The target is holo-[acyl-carrier-protein] synthase from Alphaproteobacteria: MIIGIGTDLCDIRRIEKTLARHGERFVQRVFTPTEQKLAERRRNRAATYAKRFAAKEACAKALGTGFRQGVFFRDLGVVNLPSGKPTLTLTGGAAVRLAALTPPGHVAKIDLALTDDWPLAQAFVIISAEPM

The starting binder is a nanobody, numbered sequentially along its chain: QVQLVESGGGLVQPGGSLRLSCAASGSVSSIVKVGWYRQAPGEQRESVASMLLDGFITYADSVKGRFTISRDNAKNTVALQMNSLKPEDTAVYYCHANALGGSSMPSYWGQGTQVTVSS

Backbone model:
């Protein structure tokens, strides 16, 4: 069953401006080392960061907390599977909130979709739980 | 993967006490929730007590004030101290954990330990 859903649109141009003005501080506060490593290797750095920013916003919405109740941007890390499929890994307060939402005897799963079409990046997050 | 092994069940008289223990092994650093569940014959498995990684504890109303959940992170164990036991507490008690597995959070169960409260 679906236990959470979230989406977010992120203007890549806003990310470009933020990176230009406050790049180090913004990047260190919002993104995981893994996300930074990927984004800094890409030609379209701002779009890559924008998709990851949208993913974190969408996930926080799907958790029902936003960035409250101990959920921080760094707790919501986007990684790519070997297939190239993006997914989210949750740590810290985000993992705790997911466990609190998960019914007894269920497995929770997070699914992530990302896209961009300049000037917008979009993320879509579904949290589901199935009986084990 | 996480493996859970319960111990401490047995037969006890009403009003007595038991302490259940659950040893966790495997990917224990990924555990974000631990707890105890019980199932009496012909009934659904029900939550008894749970503890989130941040220390937040929840008890079933039927056990509040009588049961205490605790953990020992150094030994990777979680315990359930059961005091003032009643015949209604007779059940198989299961240790449960949720752990992170990438983009999922599966459940893990122990094999269960029998608790019998009778005269």
């Amino acid at each position: 069953m679906i236990i959470g859903i979230g989406t977010d649109l992120c203007d890549i141009r806003r990310i470009e401006k933020t990176l230009a003005r406050h790049g180090e501080r913004f990047v260190q506060r919002v993104f995981t080392p893994t996300e930074q490593k990927l984004a800094e290797r890409r030609r379209n750095r701002a779009a890559t960061y924008a998709k990851r920013f949208a993913a974190k916003e969408a996930c926080a919405k799907a958790l029902g907390t936003g960035f409250r109740q101990g959920v921080f941007f760094r707790d919501l890390g986007v990684v790519n599977l070997p297939s190239g499929k993006p997914t989210l890994t949750l740590t810290g307060g985000a993992a705790v909130r997911l466990a609190a939402l998960t019914p007894p005897g269920h497995v929770a799963k997070i699914d992530l979709a990302l896209t961009d079409d300049w000037p917008l990046a979009q993320a879509f997050v579904i949290i589901s739980a199935e009986p084990m | 993967q996480v493996q859970l092994v319960e111990s401490g069940g047995g037969l006890v008289q009403p009003g007595g006490s038991l302490r259940l223990s659950c040893a966790a092994s495997g990917s224990v650093s990924s555990i974000v929730k631990v707890g105890w569940y019980r199932q009496a014959p012909g009934e659904q498995r029900e939550s008894v007590a749970s503890m989130l990684l941040d220390g937040f504890i929840t008890y079933a109303d039927s056990v509040k004030g009588r049961f205490t959940i605790s953990r020992d992170n150094a030994k990777n164990t979680v315990a359930l101290q059961m005091n003032s036991l009643k015949p209604e507490d007779t059940a198989v008690y299961y240790c449960h954990a949720n752990a992170l597995g990438g983009s999922s959070m599966p459940s893990y169960w122990g094999q269960g330990t029998q608790v019998t409260v009778s005269s």

All structures and binding effects described here come from computation, not from measurement.

## Variant 1: binder positions 102 and 107

Swapping G to I at position 102 and S to I at position 107, both in CDR3, is predicted to render the binder much more potent. I102 rests against target T89, which the glycine only grazed. I107 gives up the serine's hydrogen bond to the backbone of target H106, but lies against that residue as well as G105 and M132. Binder Y37 gains hydrogen bonds to the backbone of target P104 and G105, while binder P106 loses contact. Added nonpolar coverage may explain the gain, though neither swap is isolated. Both carry forward into the running best.

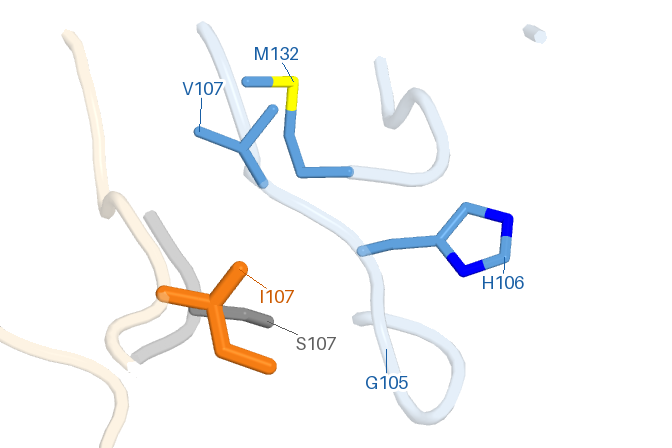
S to I at position 107 beside target G105, H106, V107 and M132, with the old side chain gray, the new one orange and the target blue. Here and below, any dashes link polar atoms that lie close in one sampled model; the text counts only contacts that most of the models share.

## Variant 2: binder positions 98 and 104

Assuming the binder acquires N to L at position 98 and S to R at position 104, both in CDR3, the complex is expected to be much less stable. N98 hydrogen-bonds to the backbone of target H106, and S104 sits against target K109. The variant has no reliable placement on the target, so its contacts cannot be read. Leucine's side chain cannot hydrogen-bond, and arginine would bring positive charge near a lysine, so either could be responsible.

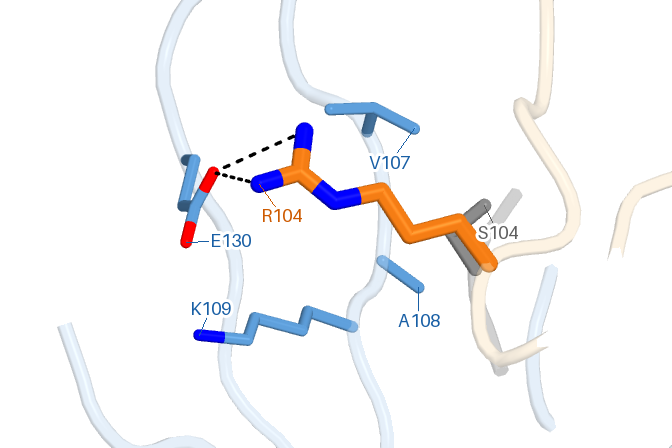
S to R at position 104, with target V107, A108, K109 and E130.

## Variant 3: binder positions 34 and 100

The computed effect on binding of V to T at position 34, in CDR1, and L to M at position 100, in CDR3, is strongly favorable. Position 34 has no lasting target contact either way. Binder L100 touched only target A95, whereas M100 also reaches L90 and L98. Methionine's longer, flexible chain plausibly suits this hydrophobic patch between strand and helix. Binder V32 gains target A95, and binder I102 loses target T89. The contacts point to M100, though T34 could act indirectly. Both swaps join the running best.

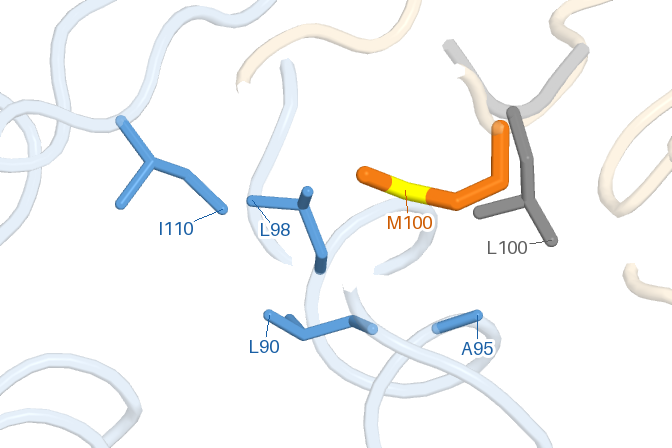
L to M at position 100, with target L90, A95, L98 and I110.

## Variant 4: binder positions 56 and 100

Predicted affinity after F to T at position 56, in CDR2, and M to L at position 100 stands below that of the running best. Neither residue at 56 steadily touches the target. Restoring leucine keeps target A95 but gives up L90 and L98, and binder V32 comes away from A95. This reverses contacts gained in variant 3, supporting the idea that methionine's reach matters.

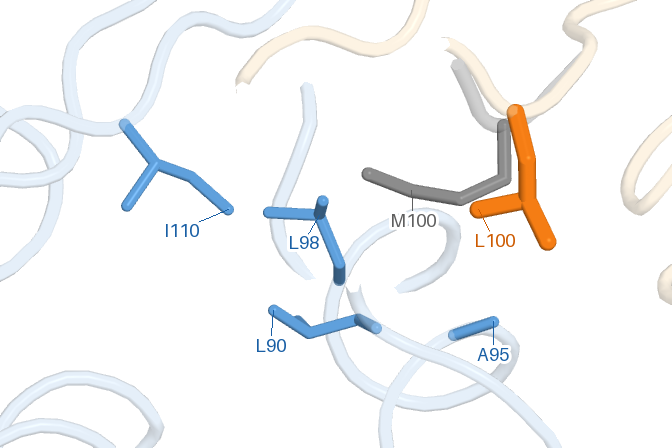
M to L at position 100, with target L90, A95, L98 and I110.

## Variant 5: binder positions 54 and 107

Relative to the running best, D to S at position 54, in CDR2, with I to S at position 107 seems to strongly disfavor complex formation in the prediction. D54 leans on target V96, which the shorter serine hardly reaches. S107 recovers its hydrogen bond to the backbone of target H106 but leaves M132. Binder K33 and Y37 lose their bonds to the backbone of target T102 and G105, respectively. Binder P106 regains target V107 and M132, apparently without making up the loss.

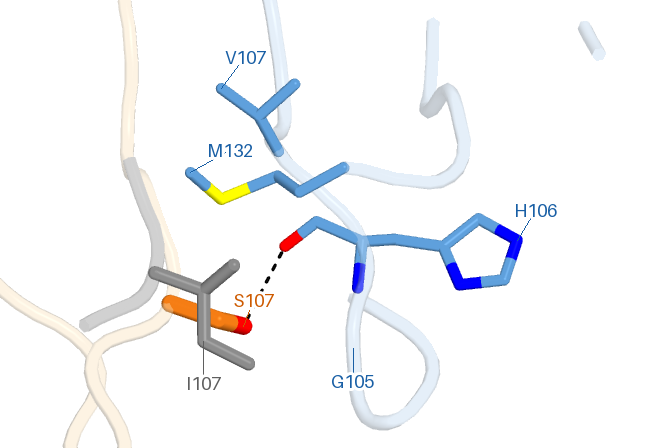
I to S at position 107, with target G105, H106, V107 and M132.

## Variant 6: binder positions 52 and 107

Swapping L to I at position 52, in CDR2, and I to S at position 107 is predicted to render the binder much less potent. L52 covers V96, A99 and A100 on the target helix, while I52, branching closer to the backbone, misses A99. S107 bonds to the backbone of target H106 and keeps M132 but uncovers G105. Binder M100 also loses target A95. Thinner nonpolar contact at both sites is a likely cause.

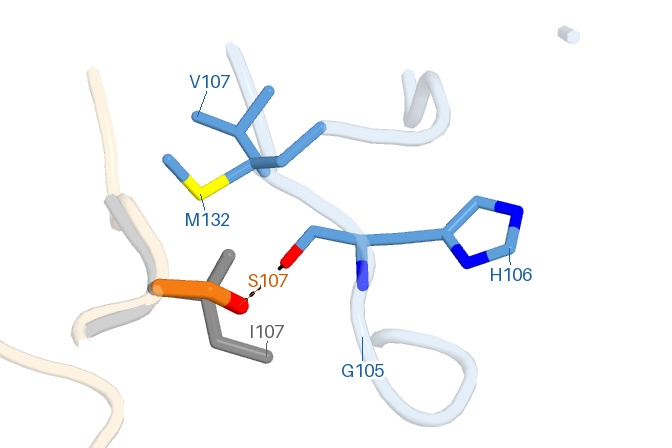
I to S at position 107, with target G105, H106, V107 and M132.

## Variant 7: binder positions 104 and 107

Assuming the binder acquires S to R at position 104 and I to S at position 107, the modelled complex will be less stable. R104 still touches target K109, but brings a like charge close to it. S107 again trades coverage of target G105 for the H106 backbone bond. Hydrogen bonds disappear from binder K33 to target A99 and T102, and from binder N98 to target H106. The binder still docks with R104, which casts suspicion on L98 in variant 2.

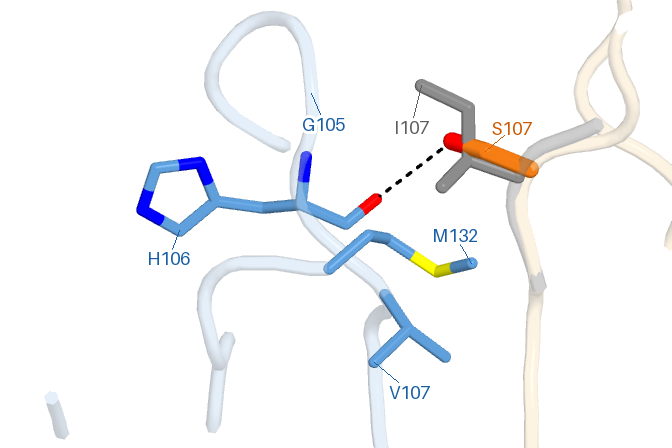
I to S at position 107, with target G105, H106, V107 and M132.

## Variant 8: binder positions 52 and 104

The predicted effect on binding of L to I at position 52 and S to R at position 104 is detrimental. I52 retains only target A100, and R104 again sets its charge beside target K109. The same K33 and N98 hydrogen bonds are lost as in variant 7. Binder V32, M100 and M105 pick up target V96, T89 and A95, respectively, which suggests a shifted fit that does not repay those losses.

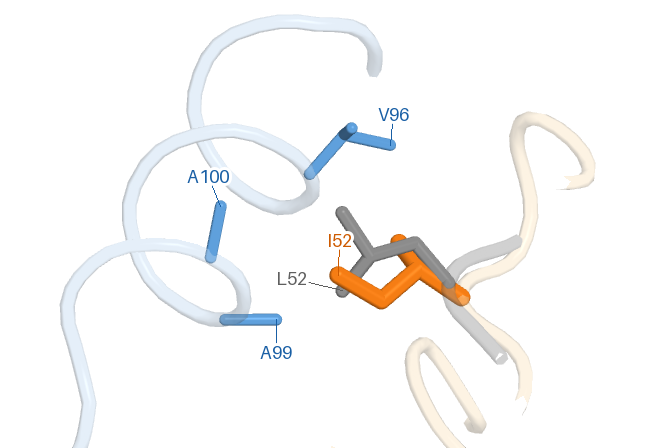
L to I at position 52, with target V96, A99 and A100.

## Variant 9: binder positions 54 and 98

Computed affinity after D to S at position 54 and N to L at position 98 stands far below that of the running best. D54 touched target V96 and N98 bonded to the backbone of target H106, but the variant yields no trustworthy binding mode. S54 allowed docking in variant 5, whereas both variants with leucine at 98 lack a dependable pose. The asparagine may therefore be an important anchor.

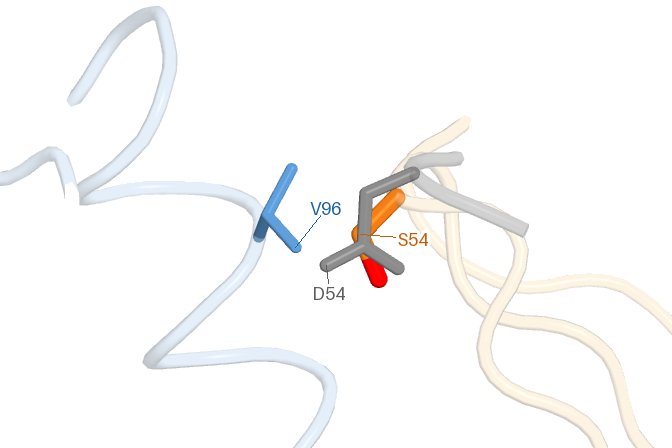
D to S at position 54 near target V96, with the variant overlaid on the earlier design's pose.

## Variant 10: binder positions 54 and 104

Relative to the running best, D to S at position 54 with S to R at position 104 is predicted to disfavor complex formation. S54 only brushes target V96, and R104 stays near the charge of target K109 without the snug contact serine made. Lost contact and repulsion could both contribute. These swaps dock together, further implicating their shared partner in variants 2 and 9, N to L at position 98.

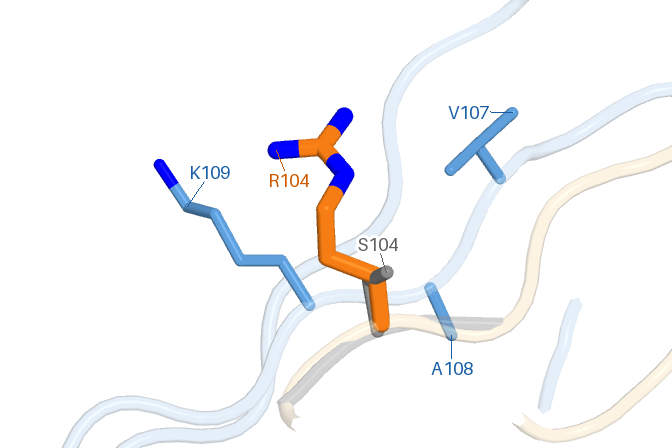
S to R at position 104, with target V107, A108 and K109.

## Variant 11: binder positions 52 and 100

Swapping L to I at position 52 and M to L at position 100 renders the binder less potent in the prediction. This time I52 keeps target V96, A99 and A100, so isoleucine does not always cost helix contact. Binder L100 loses target L90 and L98, and binder V32 loses A95, just as in variant 4. The repetition makes position 100 the likelier cause.

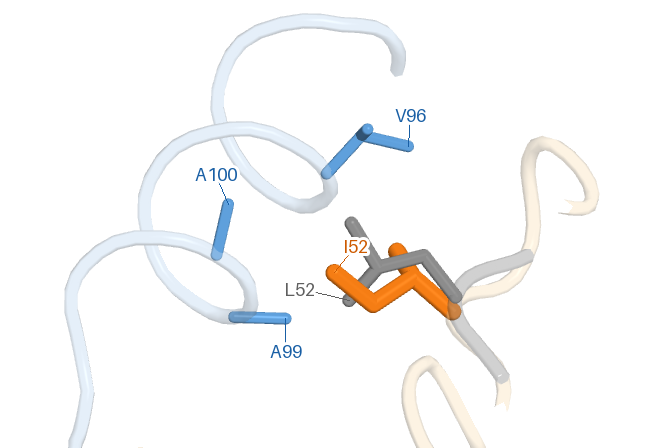
L to I at position 52, with target V96, A99 and A100.

## Variant 12: binder positions 52 and 106

Assuming the binder acquires L to M at position 52 and P to H at position 106, in CDR3, the complex is expected to be much less stable. M52 holds target A99 and A100 but drops V96. Proline and histidine alike only skim target V107. Binder K33 loses its bonds to target A99 and T102, and binder Y37 its bond to G105. Proline may help shape CDR3, although the contacts cannot establish that.

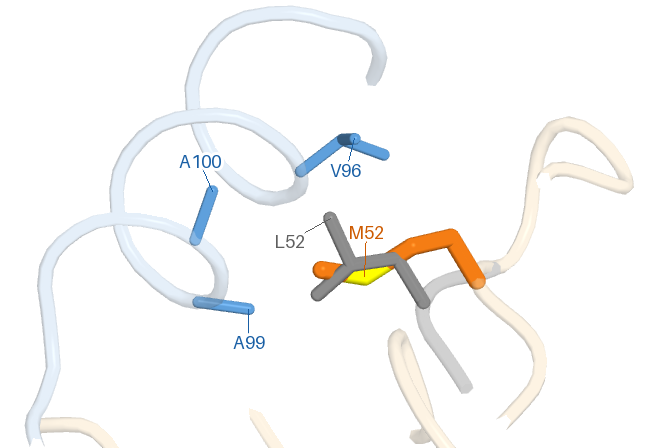
L to M at position 52, with target V96, A99 and A100.

## Variant 13: binder positions 101 and 103

The modelled effect on binding of G to Y at position 101 and S to Y at position 103, both in CDR3, is detrimental. G101 makes a backbone hydrogen bond to target T89, which Y101 scarcely contacts. Y103 keeps serine's contact with target T87 and its backbone pairing with L88 and I110, and adds L81. Binder W109 gains a bond to the backbone of target M132, while binder V32 loses A95. Position 101 may need glycine's small size or backbone freedom.

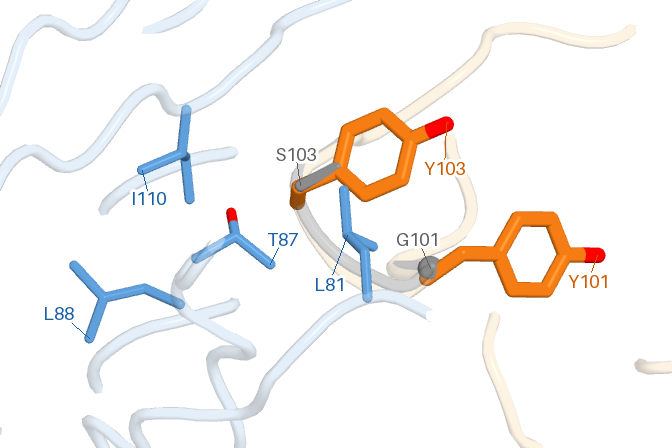
S to Y at position 103 and G to Y at position 101, with target L81, T87, L88 and I110.

## Variant 14: binder positions 103 and 107

Predicted affinity after S to M at position 103 and I to T at position 107 stands far below that of the running best. M103 reaches target L81 but loses the backbone pairing with L88. T107, polar like serine, bonds to the backbone of target H106 and keeps M132 while leaving G105. Binder M105 gains target A95, but the K33 and N98 hydrogen bonds vanish, suggesting a wider disturbance of the fit.

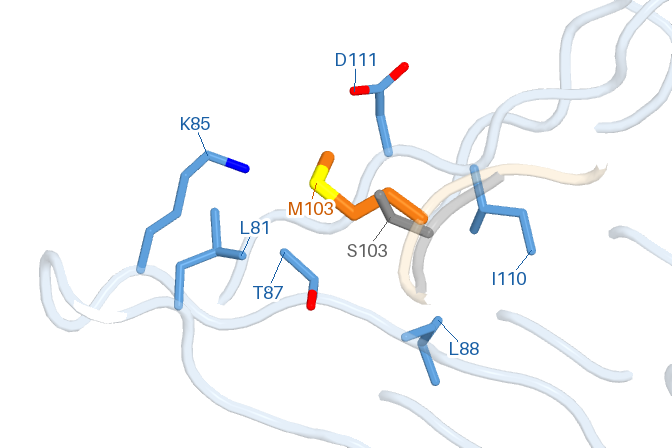
S to M at position 103, with target L81, K85, T87, L88, I110 and D111.

## Variant 15: binder positions 103 and 104

Relative to the running best, S to T at position 103 with S to Q at position 104 is computed to disfavor complex formation. T103 also gains target L81 and loses the backbone bond to L88. Q104 touches target K109 as serine did, with no added charge. The lost pairing is the clearest explanation, though glutamine's bulk cannot be excluded.

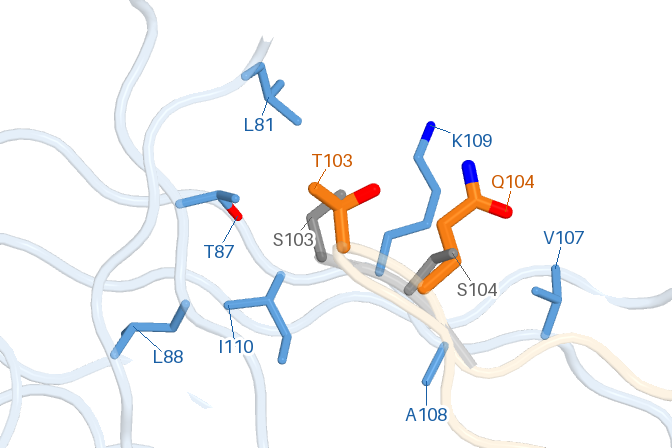
S to T at position 103 and S to Q at position 104, with target L81, T87, L88, V107, A108, K109 and I110.

## The resulting design

The overall best is variant 3, with a confidently modelled interface and far better predicted binding than the start. It carries V to T at position 34, L to M at 100, G to I at 102 and S to I at 107.

Its sequence is: QVQLVESGGGLVQPGGSLRLSCAASGSVSSIVKTGWYRQAPGEQRESVASMLLDGFITYADSVKGRFTISRDNAKNTVALQMNSLKPEDTAVYYCHANAMGISSMPIYWGQGTQVTVSS

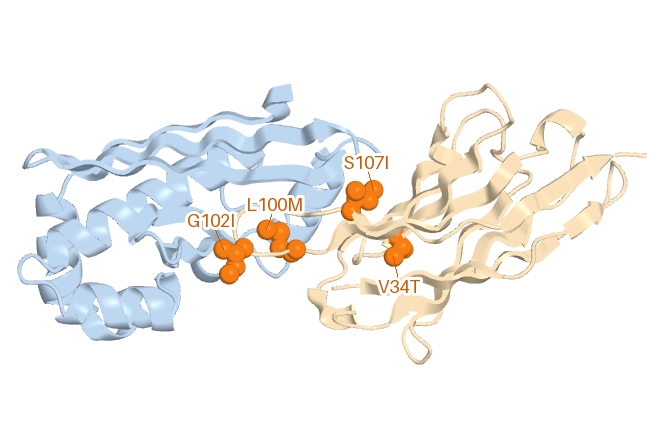
The whole final complex, with the target pale blue, the binder pale orange and side chains that differ from the start as orange spheres.

Every swap was tested in a pair, so preferences at single positions are inferences. The predictions favor nonpolar coverage of the target helix from A95 to A100, supplied by binder V32, L52, L53, M100 and M105, with D54 also against target V96. Position 100 appears to need methionine's reach to target L90 and L98, and leucine is the best-supported choice at 52. At 107, isoleucine over target G105, H106 and M132 is favored over a small polar residue. Binder T34 and I102 have no steady target contact, and their value is unresolved.

The predictions also favor keeping hydrogen bonds to the target's backbone: binder K33 to A99 and T102, Y37 to P104 and G105, and especially N98 to H106. The CDR3 backbone binds the target's strands, with binder G101 at T89, S103 at L88 and I110, and M105 at A108. They favor small residues at 101, 103 and 104, and retaining proline at 106. Avoid leucine at 98, positive charge facing target K109, and enlarging 103 to reach target L81, a contact that never comes with better predicted binding.